The target is a MinD family ATPase domain protein from Bacillus, possibly a single domain of it: MEYTTTCNLELSERFDYVTIDLEKQFFCIDVVNLQSNTAVLKISINLEKDETMVEGNIIQYDTLYIDTLLQGLKCIAQTCIDRNLRNQEELFAFLEEN

The starting binder is a nanobody of 120 residues: QVQLVESGGGMVQPGGSLRLSCAASGFTISMNVMSWVRRAPGKGPEWVSDISFDRGYTYYADSVKGRFTISRDNAKNTLYLQMNSLKPEDTALYYCVKIVFSRYGFGESWGQGTQVTVSS

Folding the sequences together gives this model.
Amino acid sequence: MEYTTTCNLELSERFDYVTIDLEKQFFCIDVVNLQSNTAVLKISINLEKDETMVEGNIIQYDTLYIDTLLQGLKCIAQTCIDRNLRNQEELFAFLEEN
Amino acid sequence: QVQLVESGGGMVQPGGSLRLSCAASGFTISMNVMSWVRRAPGKGPEWVSDISFDRGYTYYADSVKGRFTISRDNAKNTLYLQMNSLKPEDTALYYCVKIVFSRYGFGESWGQGTQVTVSS
């Protein structure tokens, strides 16, 4: 197993945090292909109900990548609640500080 | 450079316990989501547990919940996995994983792994 760190700065994708709803504990994230400008995955997380859904072409990603992404996004979602981060700009400002 | 070095694996009988360690360098573990992932012989990798950055909320796969405990020591920059009530199906190579989120993606850095073998 080789060590890898993946960064998509020049690559094909970005993450859009399209919904951050602290009152409903509901979060939606689009994984957007930069070349087509379309969402290739749409992820929703409901922390109150402990529900996670993924729509899109997940077959092109290995299963571990999807599992770790979803669990990591739960951590991000909980952080949004704990730190009262209400939108994508506030979230990214927080992540850049740390 | 990010480095993750796992240790603490070994052979143990069913019902036994082991504590895995992951020494991290090149980054601060308390400011990152940290994971344990395992790969059993002949199977694909399986997520085991996460600890969130900052407050350190913990999450577990159903197969290990109640038996495994993830923790960290921020002063030593070290991640731990306490494994109790071990079963033969826990036999696997266990990896420490750093998870990174940004507006442009999601990344993972993996250690080399430490072998855990549970056999009677």

The site is mostly helical. Target residues from Leu64 to Arg83 face the nanobody's framework and its three binding loops, CDR1, CDR2 and CDR3. The loops also reach a helical stretch around target Phe92 and a strand carrying target Phe15. Numbering is sequential along each chain and follows no antibody scheme.

All structures and changes in binding described here are computed rather than measured. Each variant is made from, and compared with, the current lead, which at first is the starting binder.

## Variant 1: Arg55 to Lys and Ser102 to Asp

Swapped into the current lead, Arg55 to Lys and Ser102 to Asp leave predicted binding about the same. In CDR2, Lys55 still lies against target Asp82 but lacks arginine's salt bridge to it. In CDR3, either residue at 102 only grazes target Phe92. The salt bridge may be dispensable, although new contacts from binder Gln3 and Val5 to target Tyr3 could mask a cost. Neither edit is kept.

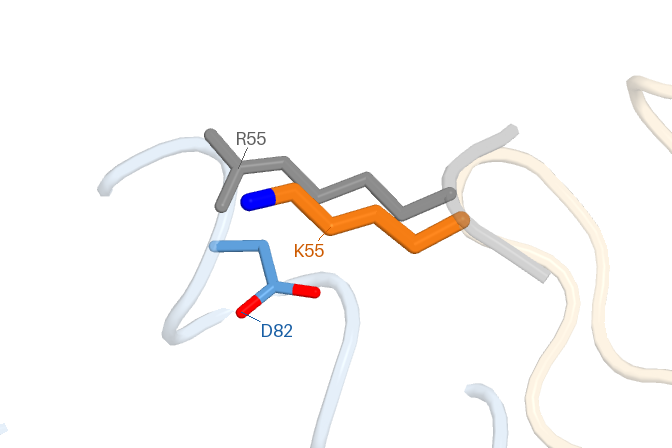
Arg55 to Lys beside target Asp82, with the old side chain gray, the new one orange and the target blue. Dashes in these pictures mark polar contacts in a single prediction; a bond that most other predictions lack is treated as absent in the text.

## Variant 2: Ser52 to Val and Tyr104 to Asn

Ser52 to Val with Tyr104 to Asn leaves the nanobody a weaker predicted binder. In the lead, Ser52 of CDR2 rests against target Cys75 and Tyr104 of CDR3 against target Leu9. The variant cannot be placed reliably on the target, so its contacts are unknown and neither edit can be singled out. Both are dropped.

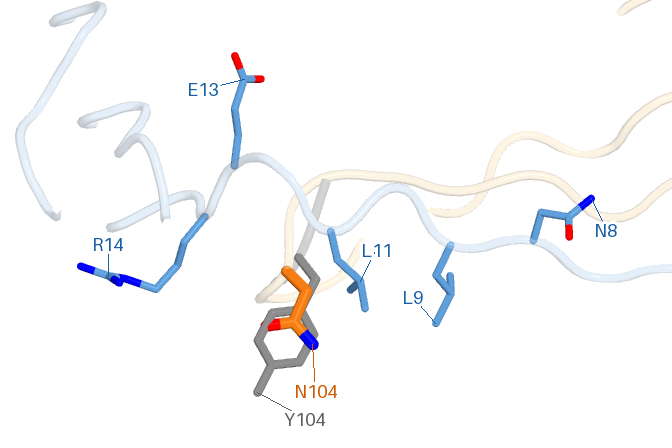
Tyr104 to Asn, with target Leu9, Leu11, Glu13 and Arg14.

## Variant 3: Phe53 to Lys

In the modelled complex, Phe53 to Lys is an affinity-reducing edit. The CDR2 ring sits among target Ile76, Thr79, Phe94 and Leu95, a largely nonpolar patch. No dependable arrangement emerges for the variant, but such a patch would probably offer little to repay a charged lysine for shedding its water. Phe53 stays.

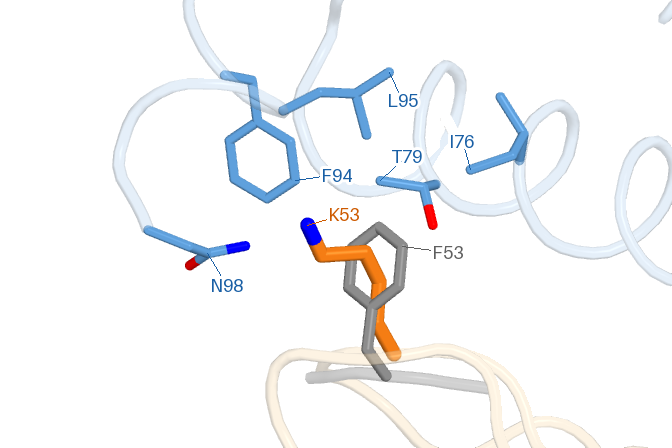
Phe53 to Lys, with target Ile76, Thr79, Phe94 and Leu95.

## Variant 4: Arg103 to Val

With Arg103 to Val installed, the nanobody is expected to be an inferior binder. Arg103 in CDR3 leans on target Phe92 and forms a salt bridge with target Glu96. How the variant docks is uncertain, but valine has neither the reach nor the charge for that pairing, which may explain the loss. Arg103 stays.

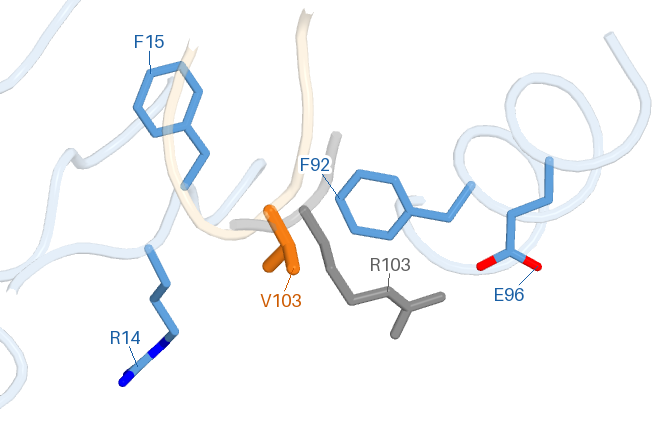
Arg103 to Val, laid onto the earlier design's pose, with target Arg14, Phe15, Phe92 and Glu96.

## Variant 5: Val33 to Ile

Val33 to Ile gives a computed gain in affinity. Valine at this CDR1 position touches target Cys75, while isoleucine keeps that contact and also reaches target Gly72 and Ile76. Glycine has no side chain and leaves a hollow on a helix surface, which the extra carbon of isoleucine plausibly helps to fill. This variant becomes the current lead.

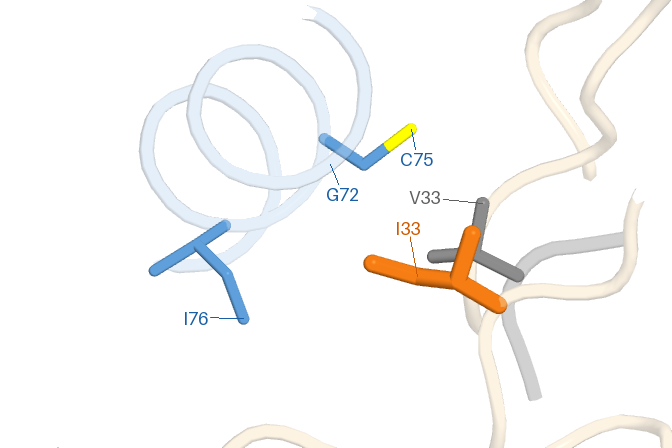
Val33 to Ile, with target Gly72, Cys75 and Ile76.

## Variant 6: Arg103 to Tyr

The sequence containing Arg103 to Tyr is predicted to bind more loosely. In the current lead, arginine forms salt bridges with target Glu89 and Glu96. Tyrosine preserves the contact with target Phe92 and adds one with target Arg14, but the bridges vanish. Since valine also fares worse, positive charge seems to matter here more than bulk alone. The edit is dropped.

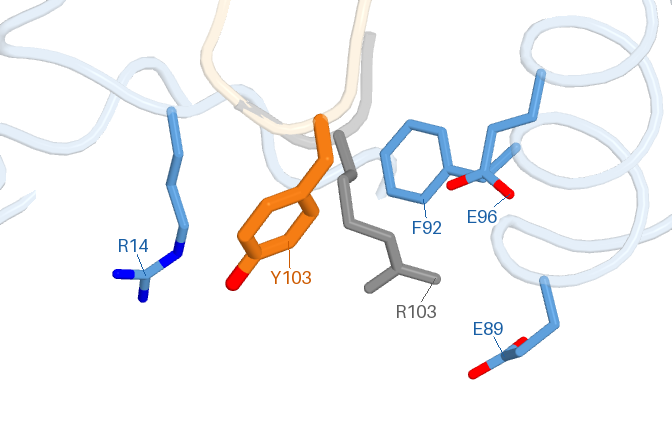
Arg103 to Tyr, with target Arg14, Glu89, Phe92 and Glu96.

## Variant 7: Phe106 to Met

Introduced into the current lead, Phe106 to Met greatly boosts predicted binding. This CDR3 residue still meets target Tyr65, Thr68 and Leu69, but no longer target Phe15. Nearby, binder Arg103 gains a backbone hydrogen bond to target Phe15, and binder Ile99 settles against target Thr68. Contacts are lost too: binder Phe53 with target Leu95, binder Arg103 with target Glu89, and binder Glu108 with target Thr68.

Flexible methionine may let the loop seat better in this particular sequence, though such mixed changes do not explain the size of the gain. The edit is carried forward.

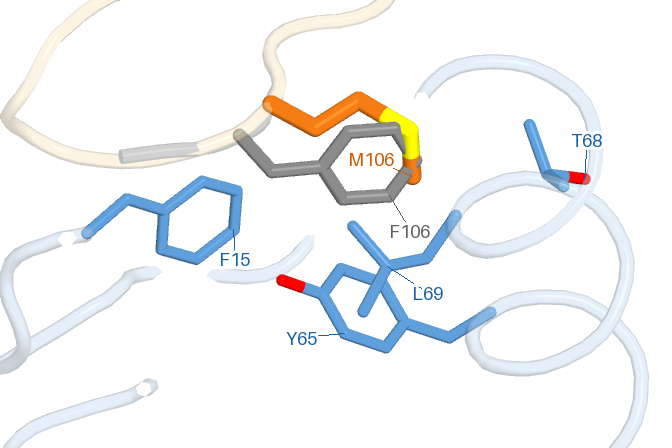
Phe106 to Met, with target Phe15, Tyr65, Thr68 and Leu69.

## Variant 8: Asp50 to Ile and Arg55 to Gly

Asp50 to Ile with Arg55 to Gly makes the nanobody a stronger predicted binder. Both lie in CDR2. Asp50 hardly reaches target Gln71 and Gly72, whereas Ile50 fits against target Gln71 and Cys75. Gly55 gives up the salt bridge to target Asp82 and makes no stable contact. Meanwhile, binder Tyr57 rests against that aspartate and gains a hydrogen bond to target Gln78, and binder Tyr59 meets target Lys74.

Replacing a poorly engaged charge with a nonpolar contact is a plausible benefit, but the effects of the two edits cannot be separated. Both enter the current lead.

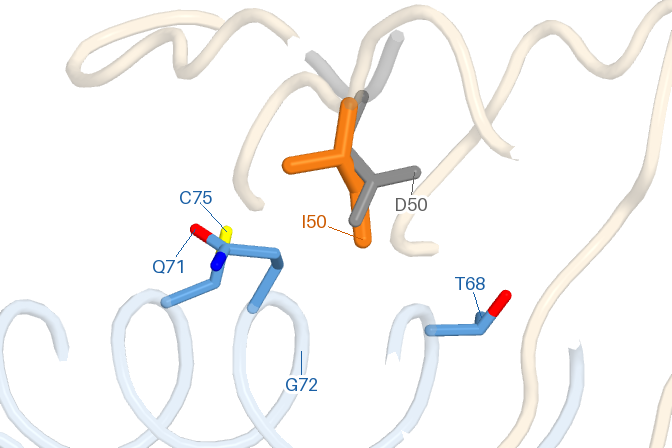
Asp50 to Ile, with target Thr68, Gln71, Gly72 and Cys75.

## Variant 9: Ile33 to Thr

For the modelled complex, Ile33 to Thr is an affinity-reducing edit. Isoleucine touches target Cys75 and Ile76, while the smaller, polar threonine holds no lasting contact. Binder Phe53 also loses target Ile76, and binder Asp54 loses its salt bridge to target Arg83 and sits near the like charge of target Asp82. Nonpolar filling at 33 thus appears to support CDR2 as well. Ile33 stays.

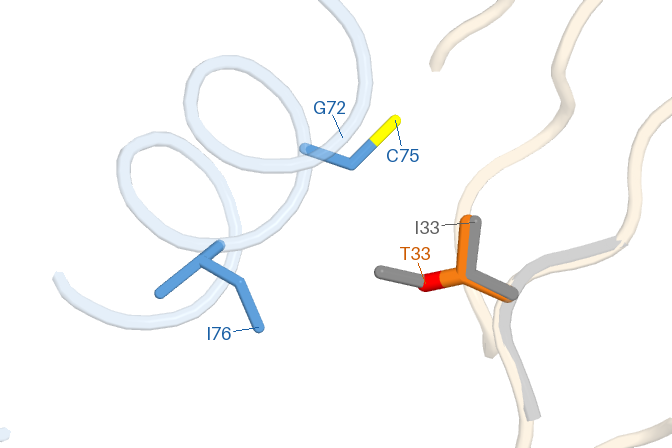
Ile33 to Thr, with target Gly72, Cys75 and Ile76.

## Variant 10: Ile33 to Trp and Ile99 to His

With Ile33 to Trp and Ile99 to His installed, the nanobody is expected to be a far inferior binder. Trp33 contacts target Gly72 and Cys75 but not Ile76, and His99 in CDR3 only brushes target Thr68, where isoleucine sat closely. The whole binder shifts: its Trp47 moves from target Gln71 to Leu64 and Thr68, its Val37 leaves target Leu64, and its Tyr57 trades a hydrogen bond with target Gln78 for one with Gln71. Crowding by tryptophan, histidine's polarity or both could be responsible. Neither edit is kept.

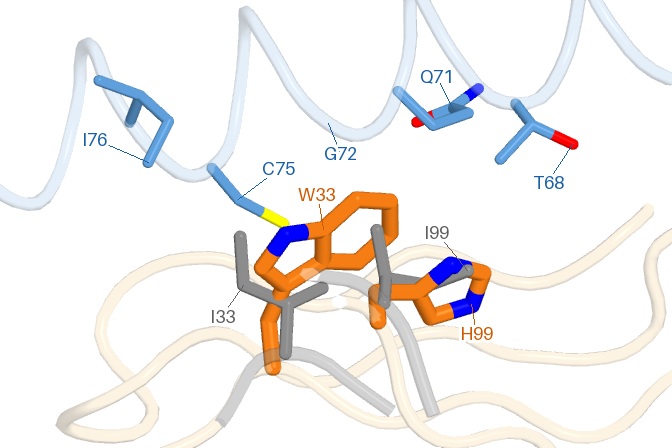
Ile33 to Trp and Ile99 to His, with target Thr68, Gly72, Cys75 and Ile76.

## Variant 11: Ser102 to Pro

Ser102 to Pro gives a large computed loss in affinity. Serine only skims target Phe15, Tyr17, Phe92 and Leu95, and proline is likewise scarcely engaged. Further along CDR3, Tyr104 gains contacts with target Arg14 and Leu34, and Gly105 a backbone hydrogen bond with target Glu13. Lost contacts therefore explain little. Proline restricts backbone angles and lacks an amide hydrogen, so it may impose a less suitable loop shape. Ser102 stays.

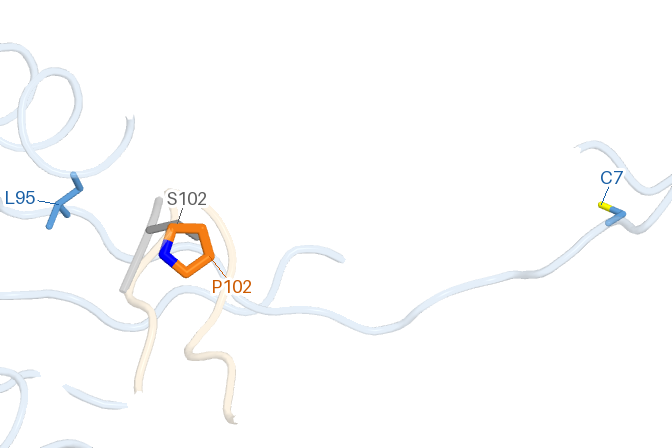
Ser102 to Pro, with target Cys7 and Leu95.

## Variant 12: Ser109 to Tyr

The sequence containing Ser109 to Tyr is predicted to bind with much the same tightness. In the current lead, this CDR3 serine has no persistent partner, while tyrosine reaches target Cys7. An added contact at the margin of the site seems to be worth little, and the edit is not kept.

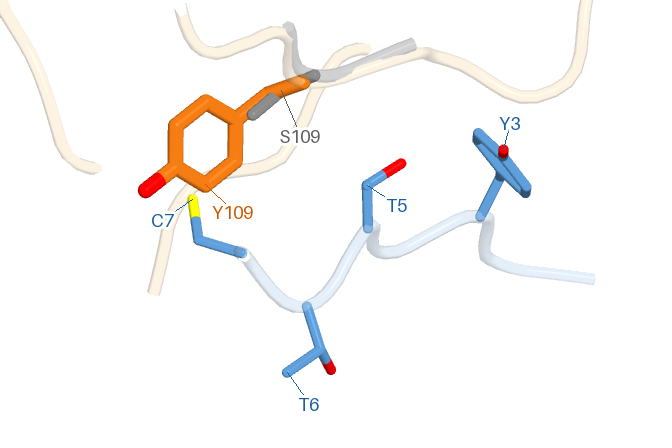
Ser109 to Tyr, with target Tyr3, Thr5, Thr6 and Cys7.

## Variant 13: Tyr104 to Pro

Placed in the current lead, Tyr104 to Pro severely impairs predicted binding. Tyrosine lies only lightly against target Glu13 and Arg14. Proline contacts target Arg14 and forms a backbone hydrogen bond with target Phe15, but binder Arg103 loses its own bond to that residue and the binder shifts. As at 102, the likely cost is in backbone geometry, here altering how CDR3 lines up with the target strand. The edit is dropped.

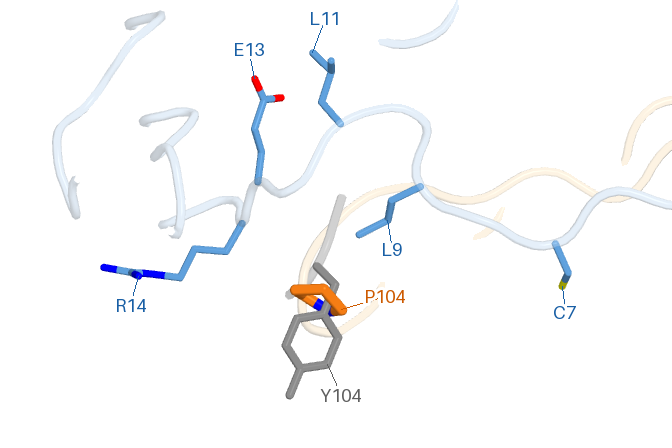
Tyr104 to Pro, with target Leu9, Leu11, Glu13 and Arg14.

## Variant 14: Met106 to Phe

Met106 to Phe leaves the nanobody an about equally good binder in the prediction. Both side chains now contact target Phe15, Tyr65, Thr68 and Leu69, and the variant adds contacts from binder Trp47 to target Asp67 and from binder Tyr104 to target Arg14. This reverses the edit of variant 7 without undoing its gain. Positions 50 and 55 have changed since then, so methionine's advantage may depend on the surrounding sequence. Met106 stays.

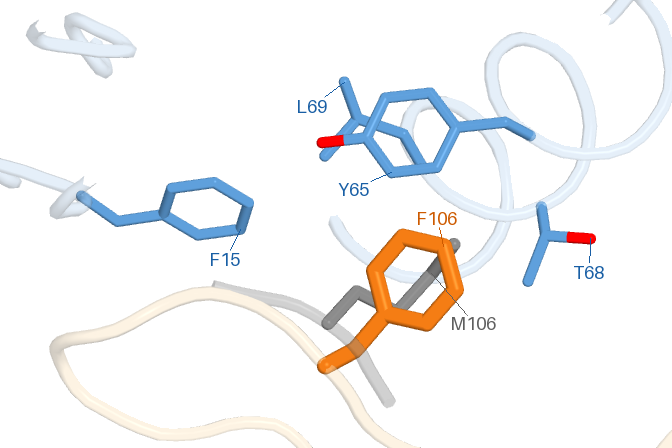
Met106 to Phe, with target Phe15, Tyr65, Thr68 and Leu69.

## Variant 15: Ile50 to Asp and Glu108 to Phe

In the modelled complex, Ile50 to Asp with Glu108 to Phe is an affinity-reducing pair. Aspartate gives up isoleucine's close fit against target Gln71 and Cys75. In CDR3, Phe108 lies against target Tyr65 and Thr68, where glutamate made only glancing contact with the threonine. The result agrees with variant 8 in suggesting a nonpolar preference at 50, although neither variant isolates that position. Both edits are dropped.

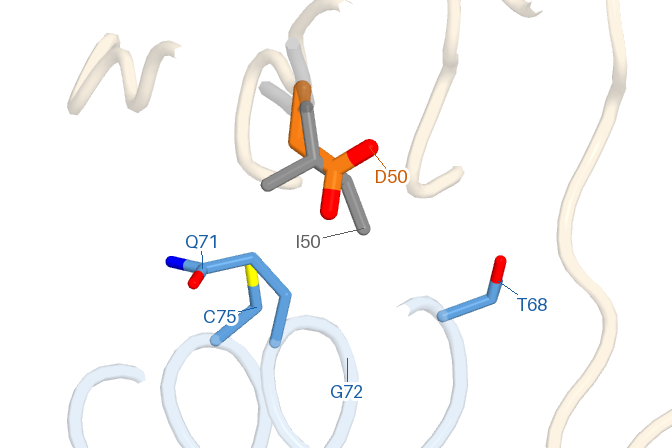
Ile50 to Asp, with target Thr68, Gln71, Gly72 and Cys75.

## Variant 16: Tyr59 to Gln

With Tyr59 to Gln installed, the nanobody is expected to be a roughly equivalent binder. This CDR2 position exchanges target Lys74 and Cys75 for target Gln71. Binder Tyr57 takes over the vacated contacts, giving up its hydrogen bonds to target Gln78 and Asp82. One tyrosine apparently compensates for the other. The lead is unchanged.

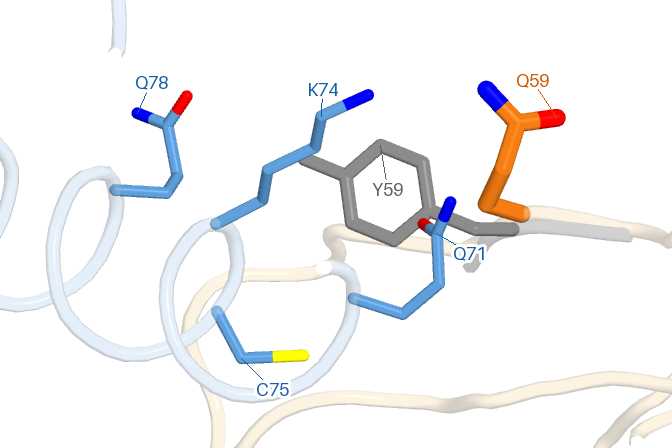
Tyr59 to Gln, with target Gln71, Lys74, Cys75 and Gln78.

## Variant 17: Phe53 to Ile and Tyr57 to Thr

Phe53 to Ile with Tyr57 to Thr gives essentially no change in computed affinity. Of the ring's partners, Ile53 retains only target Phe94, and Thr57 loses the hydrogen bonds to target Gln78 and Asp82. Binder Met31 gains target Phe94, while binder Asp54 approaches the like charge of target Asp82. The contacts do not explain why so much loss is tolerated, though isoleucine, unlike lysine, keeps position 53 nonpolar. Neither edit is kept.

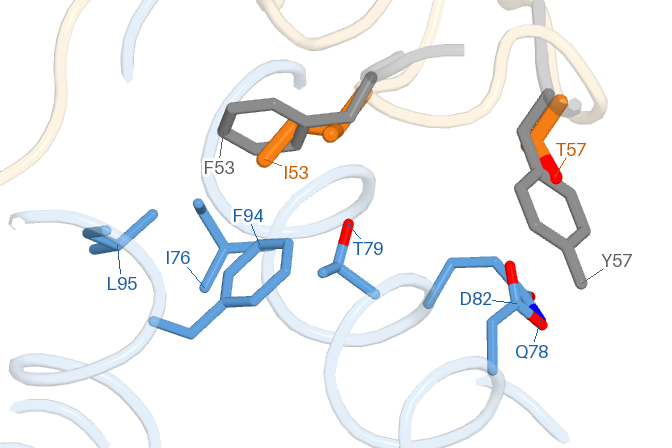
Phe53 to Ile and Tyr57 to Thr, with target Ile76, Gln78, Asp82 and Phe94.

## Variant 18: Ser102 to Pro and Met106 to Phe

The sequence containing Ser102 to Pro and Met106 to Phe is predicted to bind far more loosely. Phe106 keeps methionine's partners, Pro102 just grazes target Phe92, and binder Tyr104 again meets target Arg14 and Leu34. Each edit has been made alone in this lead: phenylalanine is about neutral and proline very costly. The loss therefore most likely comes from proline. Both edits are dropped.

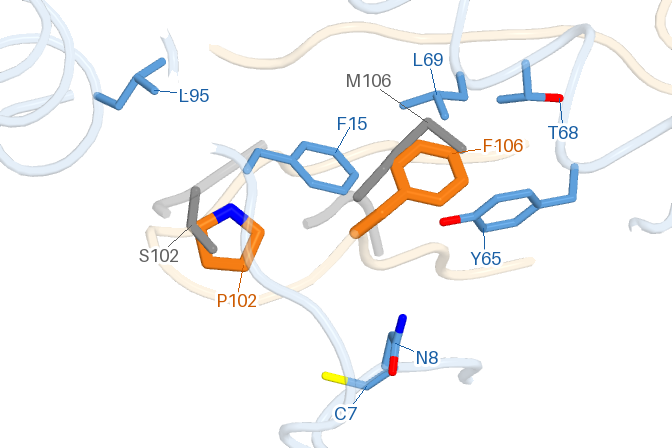
Met106 to Phe and Ser102 to Pro, with target Phe15, Tyr65, Thr68, Leu69 and Leu95.

## What the target wants from a binder

The best design is variant 8, which carries Val33 to Ile, Asp50 to Ile, Arg55 to Gly and Phe106 to Met. Its interface is modelled with confidence, and its predicted binding is far better than that of the starting binder.

Its sequence is: QVQLVESGGGMVQPGGSLRLSCAASGFTISMNIMSWVRRAPGKGPEWVSIISFDGGYTYYADSVKGRFTISRDNAKNTLYLQMNSLKPEDTALYYCVKIVFSRYGMGESWGQGTQVTVSS

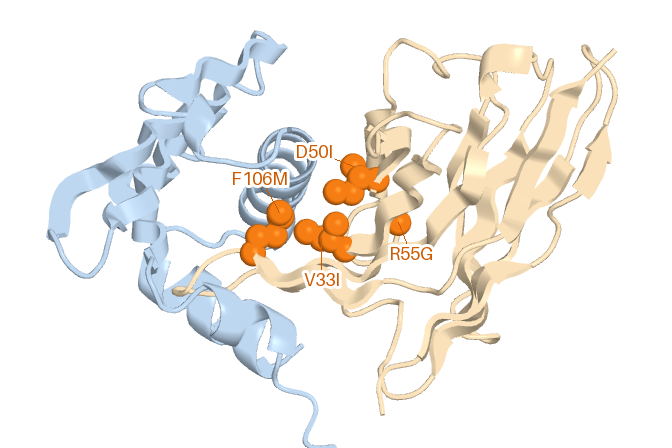
The final complex, with the target pale blue, the binder pale orange and side chains that differ from the start as orange spheres.

The predictions favor nonpolar side chains of fitting size along the target helix around Gly72, Cys75 and Ile76. At binder position 33, isoleucine does better than valine or threonine, and it probably suits 50 as well. Position 53 appears to need a nonpolar residue, and 106 accepts methionine or phenylalanine in the final sequence. Binder Phe101 spans target Phe15 and the helix, while framework Val37, Pro45 and Trp110 gather around target Leu64, though no variant tests these positions.

Among polar contacts, the predictions most clearly favor binder Arg103, with its salt bridge to target Glu96 and its backbone bond to target Phe15. Binder positions 55, 57, 59 and 109 seem more forgiving. The edits to avoid are lysine at 53, an uncharged residue at 103, threonine at 33 and probably aspartate at 50, along with the pairing of Val52 and Asn104. The largest predicted losses come from tryptophan at 33 combined with histidine at 99, and from proline at 102 or 104, where CDR3 seems to depend on its backbone shape even though the side chains contribute little contact.